# How a nanobody was redesigned, swap by swap, against an ester cyclase

The target is an ester cyclase from Aequorivita; the sequence may be one domain of it.

Target: MVDLNISYLERKIIMSKERNIQAQETFGDAVNSGNLENIRGVVSENVKDHDPAEIQGKGAQGFIDFFSMMRKAFPDFKVDVKHMVTDEENVSFAYTASGTHKGNFMGISPTGKSFQVRGMQISRFEDGKLIERWGSTDELGILKQLGFDPTS

Starting nanobody, numbered sequentially along the chain: QVQLQESGGGSVQAGGSLKLSCAASGRTFGLIIMGWFRQAPGQDREFVATIALNGYTRYADSVKGRFTISRDNAKNTGYLQMNSLKPEDTAVYYCAASHLMRRLDRPEDVYWGQGTQVTVSS

The predicted pose of the binder on its target:
């Protein structure tokens, strides 16, 4: 026996999930293609980033500037989503981030070496706009693979 | 494998100035972020300022316009120029540094100095 209110809520959750997944994919495609201005369409003006880089500014422009810097250092910079779990408002995913060090990276001259590391993120959405994120990328792994192991 | 040594603390009258130094030694190549935190008695340690290897700076609102962070990358030394000091600036000031881009307010992979006392009298 199906309650009409339950069926309606189930359909609303499915549509919300699909909208949020598409928004996250739009963000990822912007990063991977270098068409970084497309990030603006999927980020709320009031977005809260819990795990920004130290040099990352606020809002959509903060993301755009950060990934612009990354793509100058690593022109082939790529985020490849490996697994995704969602609920009504959240998109959570594991990814691989990769690149080849061909440009200046935070004052570090290019080494020509490549990296491939794990990252994880939780993105919370409202109406297909990112309003909140937590994330962690294996930055130590990047340094080790580029030949700068600070732990040894 | 990075050691941080603060200097330049002391006592001053309100309105005065001090300049703190933080000398880094050990594995200092690629020390992307240097910064300063402070802790008054009975308070949590709070962010003051950071400077990245490429010159980008960030300041706490409470010190913006009065404090200036800088670094001399050839000497592996960071500096905090503190002007127009107030009694509220009284604290132990800690140098912090990291090889990573993430914010220093997370404790993993962050090097800390032992701290230097700053006391501002009314």

All structures and binding outcomes here come from a structure prediction model; none was measured in an experiment.

## 1. Thr50 to His, His99 to Tyr and Leu100 to Gln

Following Thr50 to His in CDR2 with His99 to Tyr and Leu100 to Gln in CDR3, the target was predicted to be bound far worse than by the starting design, which stayed the current lead. Thr50 had hydrogen-bonded to the target's Glu54, His99 had packed against its Pro150, and Leu100 had covered its Glu139 and Leu143. The mutant gave no pose worth trusting. One plausible factor is polar Gln100 replacing a greasy side chain beside Leu143, but the three swaps cannot be separated.

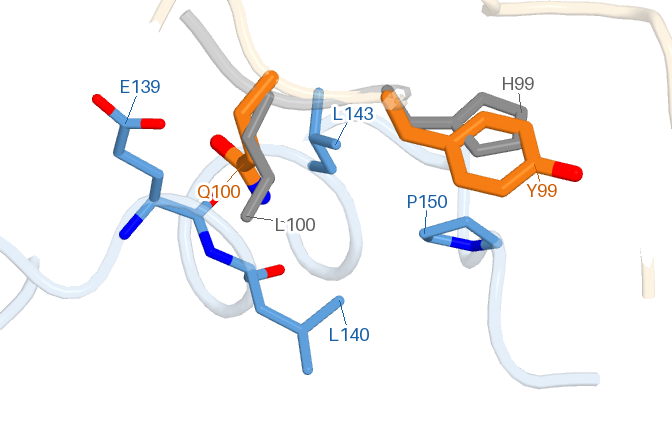
Leu100 to Gln and His99 to Tyr laid onto the earlier design's pose, with the old side chains gray, the new ones orange and the target's Glu139, Leu140, Leu143 and Pro150 blue. Here and below, any dashes link polar atoms that lie close in one sampled model; some don't hold up in repeat predictions, and the text doesn't count them.

## 2. Met101 to Leu and Tyr111 to His

Binding to the target was examined for the mutant with Met101 to Leu and Tyr111 to His, both in CDR3, and the predicted result was parity with the current lead, which was kept. Leu101 gave up packing on the target's Phe66 and Met70 but held on to Phe105 and Met106. Its backbone hydrogen bonds to Glu54 and Glu139 also survived, probably because a swap between two hydrophobic side chains disturbs little. Tyr111 had only grazed Pro150, and His111 made no lasting contact.

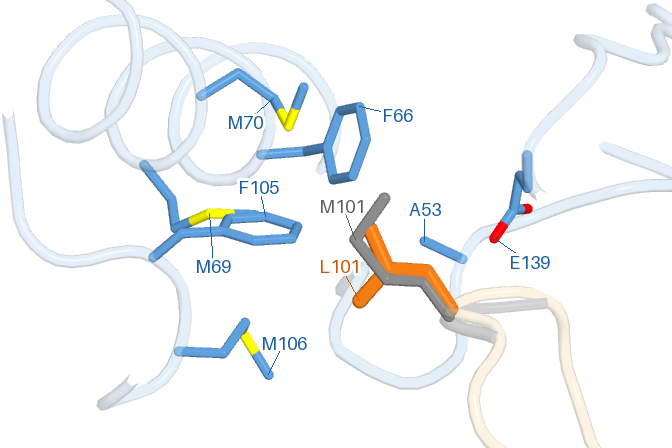
Met101 to Leu, with the target's Ala53, Phe66, Met69, Met70, Phe105, Met106 and Glu139.

## 3. Arg27 to His, Phe29 to Leu and Arg103 to Leu

Once Arg27 to His and Phe29 to Leu were introduced in CDR1, and Arg103 to Leu in CDR3, the predicted interaction with the target weakened greatly, and the current lead stood. Arg27 lost its hydrogen bond to the backbone of the target's Ser152, Leu29 made only slight contact with Gly107 and Phe148, and Leu103 hardly reached Glu54, where Arg103 had packed. Removing a positive charge next to acidic Glu54 may have contributed. New contacts from Ala52 and Asn54 to Ile55 did not compensate.

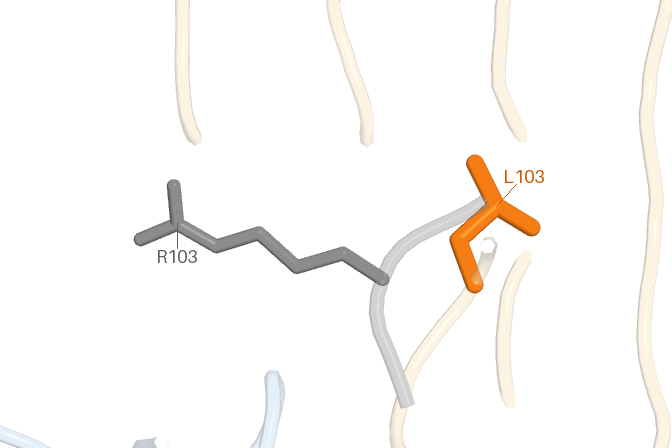
Arg103 to Leu, with the old binder laid onto the new pose; no target residue is close enough to be drawn.

## 4. Gly30 to Thr, Tyr56 to Thr and Leu100 to Met

The mutant with Gly30 to Thr in CDR1, Tyr56 to Thr in CDR2 and Leu100 to Met in CDR3 was predicted to show far weaker binding than the current lead, which did not change. The local contacts do not explain so large a drop. Thr30 packed more firmly on the target's Ile108, Thr56 stayed on Ile55, and Met100 kept Glu139 while exchanging Leu143 for Leu140.

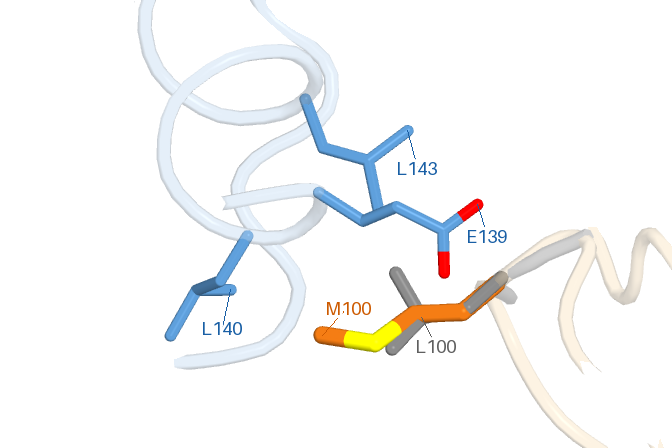
Leu100 to Met, with the target's Glu139, Leu140 and Leu143.

## 5. Ala52 to Val and Glu108 to Gly

In terms of binding the target, Ala52 to Val in CDR2 with Glu108 to Gly in CDR3 was predicted to make the binder superior to the current lead, and both swaps were carried forward. Ala52 had only skimmed the target's Ile55 and Met106; Val52 packed on both and on Glu54. The larger hydrophobic side chain probably filled space better. Nearby, Asn54 gained a backbone hydrogen bond with Met106. Residue 108 touched nothing on the target before or after, so its share is unclear.

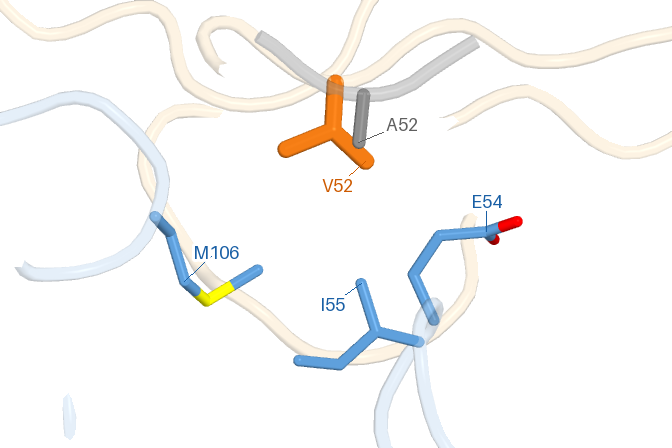
Ala52 to Val, with the target's Glu54, Ile55 and Met106.

## 6. Tyr56 to Pro and Arg103 to Leu

Following Tyr56 to Pro in CDR2 and Arg103 to Leu in CDR3, the target was predicted to be bound far worse than by the current lead, which was retained. Tyr56 had packed on the target's Glu54 and Ile55. Arg103 had packed on Pro52 and Glu54, and its side chain had hydrogen-bonded to the backbone of Gln56. The model found no dependable pose for the mutant. Leucine cannot make that side-chain hydrogen bond, a likely handicap, though Pro56 may share the blame.

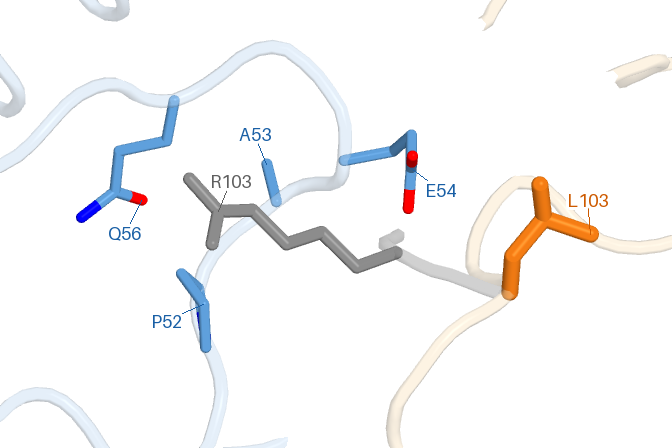
Arg103 to Leu, with the target's Pro52, Ala53, Glu54 and Gln56.

## 7. Leu53 to Asp, Tyr56 to Leu and Arg106 to Glu

Binding to the target was examined for the mutant with Leu53 to Asp and Tyr56 to Leu in CDR2 and Arg106 to Glu in CDR3, and the predicted result was a large loss relative to the current lead, which remained in place. Leu53 had packed on the target's Gly107, Tyr56 on Glu54 and Ile55, while Arg106 had brushed His50, Asp51 and Pro52. The complex could no longer be placed with confidence. Glu106 would set a negative charge near Asp51, a probable source of repulsion, but the effects are not separable.

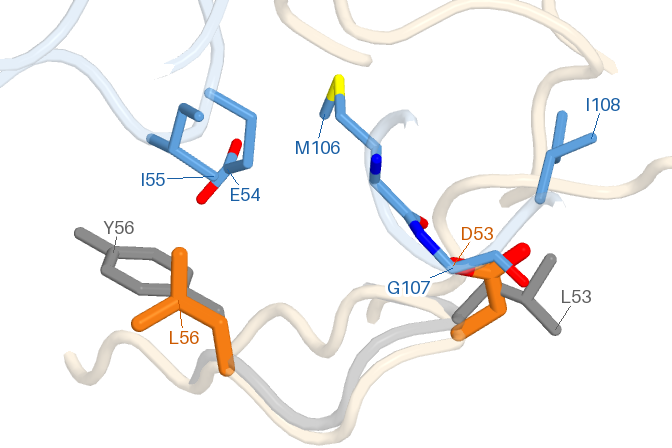
Tyr56 to Leu and Leu53 to Asp laid onto the earlier design's pose, with the target's Glu54, Ile55, Met106, Gly107 and Ile108.

## 8. Ile32 to Leu and His99 to Phe

Once Ile32 to Leu was introduced in CDR1 and His99 to Phe in CDR3, the predicted interaction with the target strengthened, and both swaps joined the current lead. Leu32 kept its packing on the target's Met106 but not on Ile108, and Phe99 still packed on Pro150. Arg27 lost its contacts with Ser152, and Met101 its packing on Met70. The contact list therefore does not account for the gain; a more hydrophobic ring against Pro150 is one possible reason.

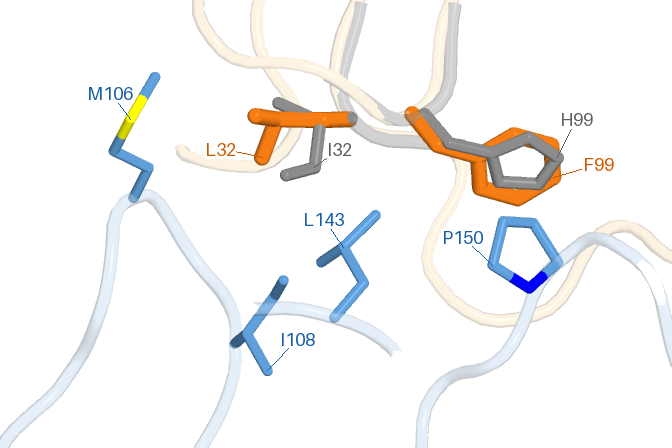
Ile32 to Leu and His99 to Phe, with the target's Met106, Ile108, Leu143 and Pro150.

## 9. Ile33 to Leu and Arg58 to His

The mutant with Ile33 to Leu in CDR1 and Arg58 to His in CDR2 was predicted to show far weaker binding than the current lead, which held its place. Leu33 still packed on the target's Glu54. Arg58 had formed a salt bridge with that same glutamate, and His58 managed only a hydrogen bond. Histidine is mostly uncharged at neutral pH, so a weaker charge pairing may explain part of the loss.

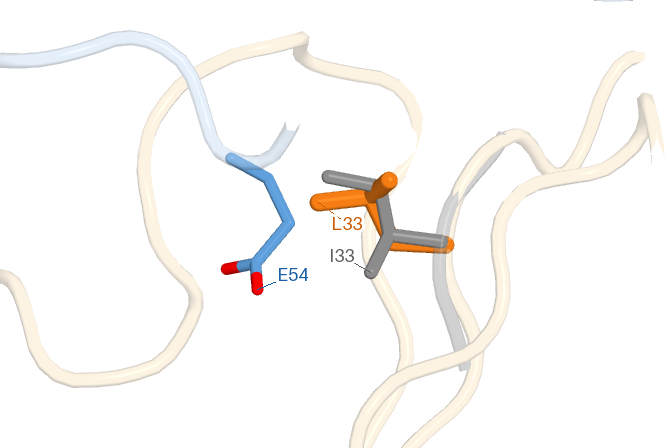
Ile33 to Leu, with the target's Glu54.

## 10. Arg27 to Leu and Arg102 to Met

In terms of binding the target, Arg27 to Leu in CDR1 with Arg102 to Met in CDR3 was predicted to leave the binder on par with the current lead, which was kept. Leu27 lost the side-chain hydrogen bonds to the backbone of the target's Phe148 and Asp149. Met102 lost the salt bridge with Glu139 but packed on Pro52, Ala53 and Glu139. Phe29 also gained packing on Asp149 and Pro150, and Leu32 on Ile108. The added packing perhaps offset the lost polar contacts.

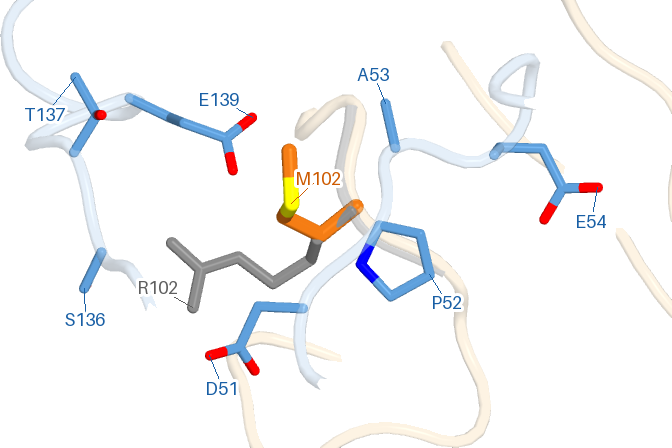
Arg102 to Met, with the target's Asp51, Pro52, Ala53, Glu54, Ser136, Thr137 and Glu139.

## 11. Val52 to Ile and Tyr56 to Val

Following Val52 to Ile and Tyr56 to Val, both in CDR2, the target was predicted to be bound about as well as by the current lead, so neither swap was adopted. Ile52 kept the packing on the target's Glu54 and Met106 and added Ile55. Val56 lost the tyrosine's packing on Ile55 altogether. The larger side chain at 52 may have made up for the smaller one at 56.

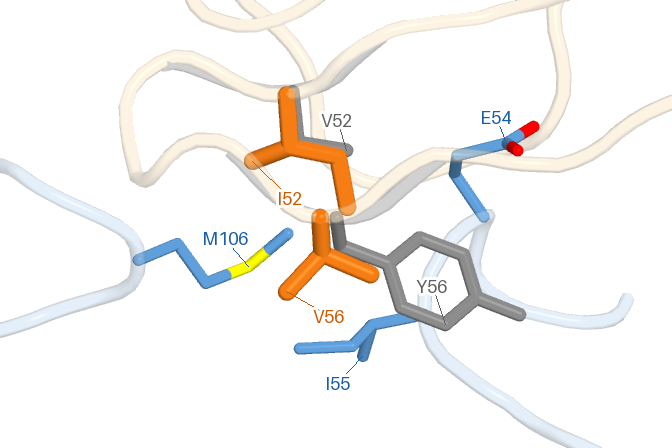
Val52 to Ile and Tyr56 to Val, with the target's Glu54, Ile55 and Met106.

## 12. Phe29 to Asp, Thr50 to Pro and Arg106 to Lys

Binding to the target was examined for the mutant with Phe29 to Asp in CDR1, Thr50 to Pro in CDR2 and Arg106 to Lys in CDR3, and the predicted result was a gain over the current lead; all three swaps were carried forward. Asp29 still packed on the target's Phe148. Pro50 lost the hydrogen bond to Glu54 but kept the packing, and Lys106 preserved the positive charge near His50 and Pro52. Leu32 and Leu53 gained packing on Ile108, and Tyr56 on Glu54. Those additions may underlie the gain, but no single swap can be credited.

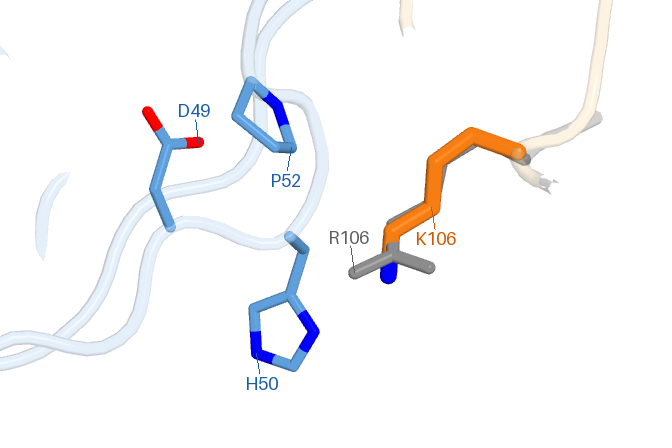
Arg106 to Lys, with the target's Asp49, His50 and Pro52.

## 13. Tyr56 to Ser and Leu104 to Gln

Once Tyr56 to Ser was introduced in CDR2 and Leu104 to Gln in CDR3, the predicted interaction with the target weakened greatly, and the current lead was unchanged. Tyr56 had packed on the target's Glu54 and Ile55, and its side chain had hydrogen-bonded to the backbone of Glu54. Leu104 had contributed a hydrogen bond to Glu54 from its own backbone. No reliable arrangement emerged for the mutant. Serine lacks the aromatic ring that did the packing, which may matter here, but the role of Gln104 is unresolved.

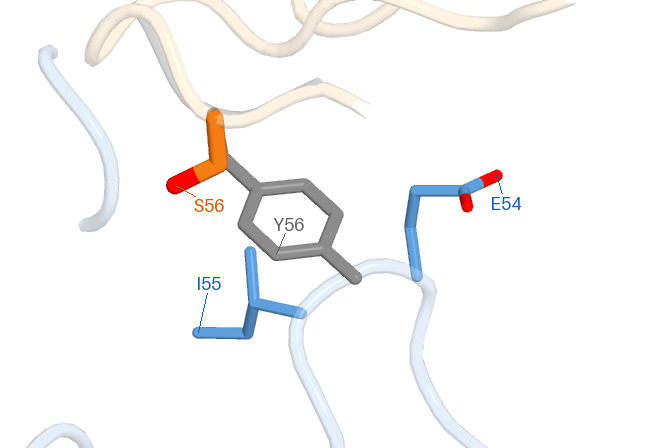
Tyr56 to Ser laid onto the earlier design's pose, with the target's Glu54 and Ile55.

## 14. Pro50 to Thr and Leu100 to Gly

The mutant with Pro50 to Thr in CDR2 and Leu100 to Gly in CDR3 was predicted to show weaker binding than the current lead, which stayed. Thr50 recovered the hydrogen bond to the target's Glu54 and kept its packing there. Gly100 merely grazed Glu139, where Leu100 had packed, as expected for a residue without a side chain. Arg102 and Arg103 gained hydrogen bonds, while Leu104 lost its backbone hydrogen bond to Glu54. The lost packing at 100 is a reasonable suspect, not a proven one.

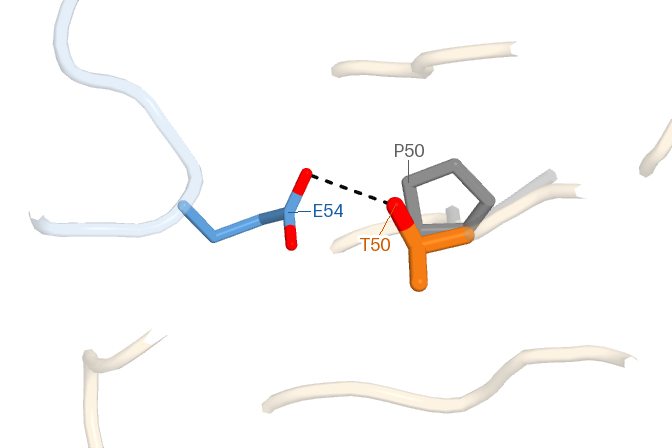
Pro50 to Thr, with the target's Glu54.

## 15. Asp29 to His and Arg103 to Tyr

In terms of binding the target, Asp29 to His in CDR1 with Arg103 to Tyr in CDR3 was predicted to make the binder far inferior to the current lead, which was not replaced. His29 still packed on the target's Phe148. Tyr103 kept the backbone hydrogen bond with Pro52 and the packing on Pro52 and Glu54, even adding Ala53. Contacts alone do not explain the fall; the loss of arginine's positive charge beside Glu54 is a possible cause.

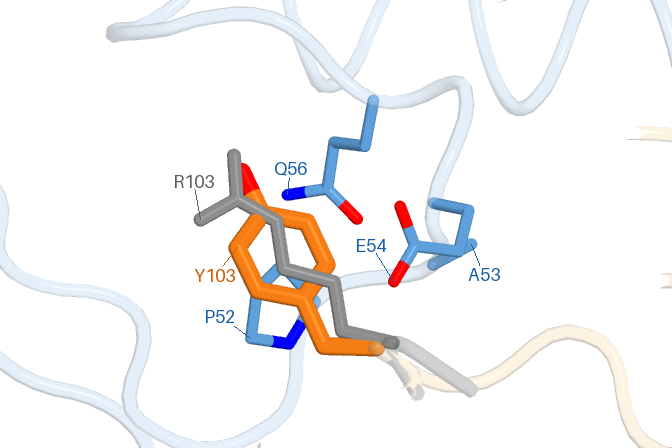
Arg103 to Tyr, with the target's Pro52, Ala53, Glu54 and Gln56.

## 16. Leu32 to Tyr and Leu100 to Met

Following Leu32 to Tyr in CDR1 and Leu100 to Met in CDR3, the target was predicted to be bound worse than by the current lead, which was kept. Tyr32 retained the target's Met106 but lost Ile108. Met100 reached Leu140 and Leu143 as well as Glu139, and Arg102 gained a hydrogen bond to Ser136. Against that, Val52 lost Met106, and Leu53 lost Gly107 and Ile108. The bulkier tyrosine may have disturbed this hydrophobic patch.

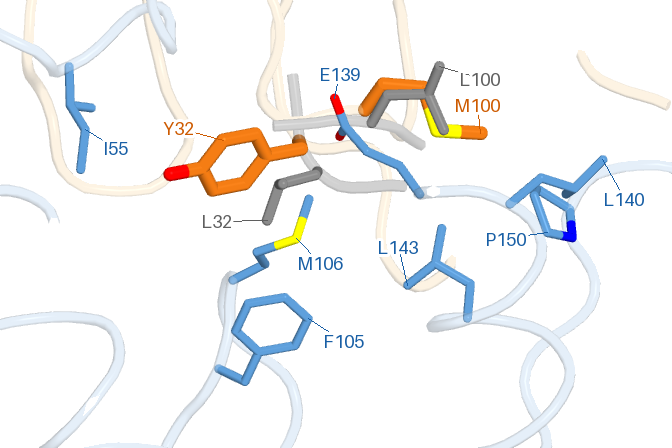
Leu100 to Met and Leu32 to Tyr, with the target's Ile55, Phe105, Met106, Glu139, Leu140, Leu143 and Pro150.

## 17. Leu100 to Arg and Lys106 to Gly

Binding to the target was examined for the mutant with Leu100 to Arg and Lys106 to Gly, both in CDR3, and the predicted result was a large loss relative to the current lead, which carried on. Leu100 had packed on the target's Glu139, and Lys106 had lightly touched His50 and Pro52. The model offered no convincing pose. Arg100 could in principle attract Glu139, so charge alone does not account for the result; losing the hydrophobic side chain at 100 may have cost more.

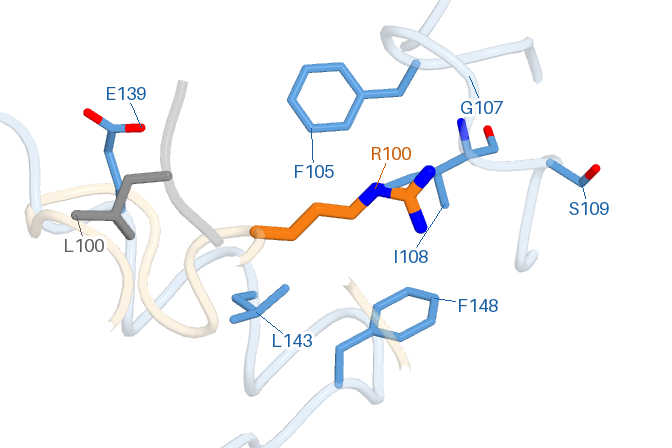
Leu100 to Arg laid onto the earlier design's pose, with the target's Phe105, Gly107, Ile108, Ser109, Glu139, Leu143 and Phe148.

## 18. Ile33 to Asn and Arg102 to His

Once Ile33 to Asn was introduced in CDR1 and Arg102 to His in CDR3, the predicted interaction with the target weakened greatly, and the current lead held. Ile33 had packed on the target's Glu54. Arg102 had formed salt bridges with Asp51 and Glu139, and its side chain had hydrogen-bonded to the backbone of Gly135. The mutant's placement was too uncertain to interpret. Because Met102 had earlier been tolerated, losing the salt bridge may not be the whole story; polar Asn33 is another candidate.

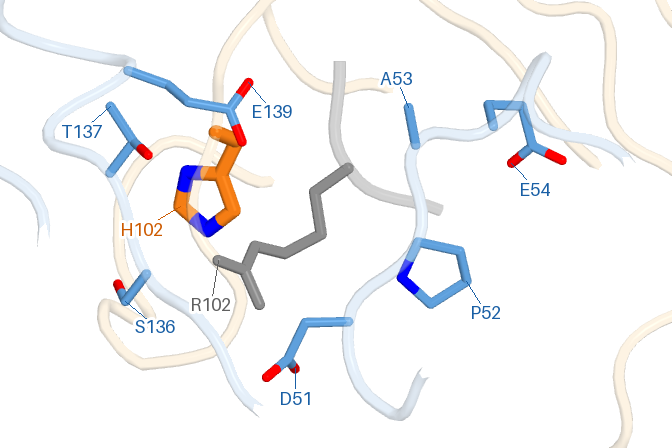
Arg102 to His laid onto the earlier design's pose, with the target's Asp51, Pro52, Ala53, Glu54, Ser136, Thr137 and Glu139.

## The final design

The best design was the mutant from trial 12, predicted to bind far better than the start. It carries Phe29 to Asp, Ile32 to Leu, Thr50 to Pro, Ala52 to Val, His99 to Phe, Arg106 to Lys and Glu108 to Gly.

Final nanobody: QVQLQESGGGSVQAGGSLKLSCAASGRTDGLLIMGWFRQAPGQDREFVAPIVLNGYTRYADSVKGRFTISRDNAKNTGYLQMNSLKPEDTAVYYCAASFLMRRLDKPGDVYWGQGTQVTVSS

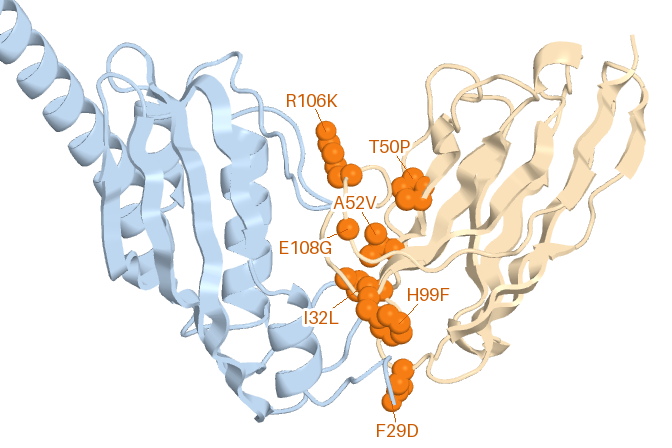
The whole final complex, with the target pale blue, the binder pale orange and the side chains that differ from the start shown as orange spheres.

## What this target wants from a binder

The predictions favor a hydrophobic surface against the target's Met106 to Ile108 loop, ringed by positive charge facing its acidic residues. Val or Ile suits position 52, and Leu at 32 looks better than Tyr. At 101, Met and Leu seem interchangeable. Leu is the safest choice at 100: Gln, Met, Gly and Arg all appeared in losing mutants, though always with other swaps. Phe at 99 suits Pro150, but it arrived together with Leu32.

Around Glu54, the predictions favor keeping Arg58 and Arg103; His at 58, and Leu or Tyr at 103, appeared only in mutants that lost heavily. Ile33 also merits keeping, since Leu and Asn both accompanied large losses. Pro50 is acceptable despite forgoing a hydrogen bond. Tyr56 makes useful contacts, yet Val56 was tolerated alongside Ile52, so tyrosine is not strictly required.

A basic residue is the prudent choice at 106, where Glu and Gly both featured in large losses. Arg27 and Arg102 look more negotiable, having been replaced together by Leu and Met without a predicted penalty. What to avoid, on this evidence, is acidic side chains facing the target's acidic loop, and polar or missing side chains where the binder packs. Nearly every swap was tested in company, so these remain preferences to check one at a time.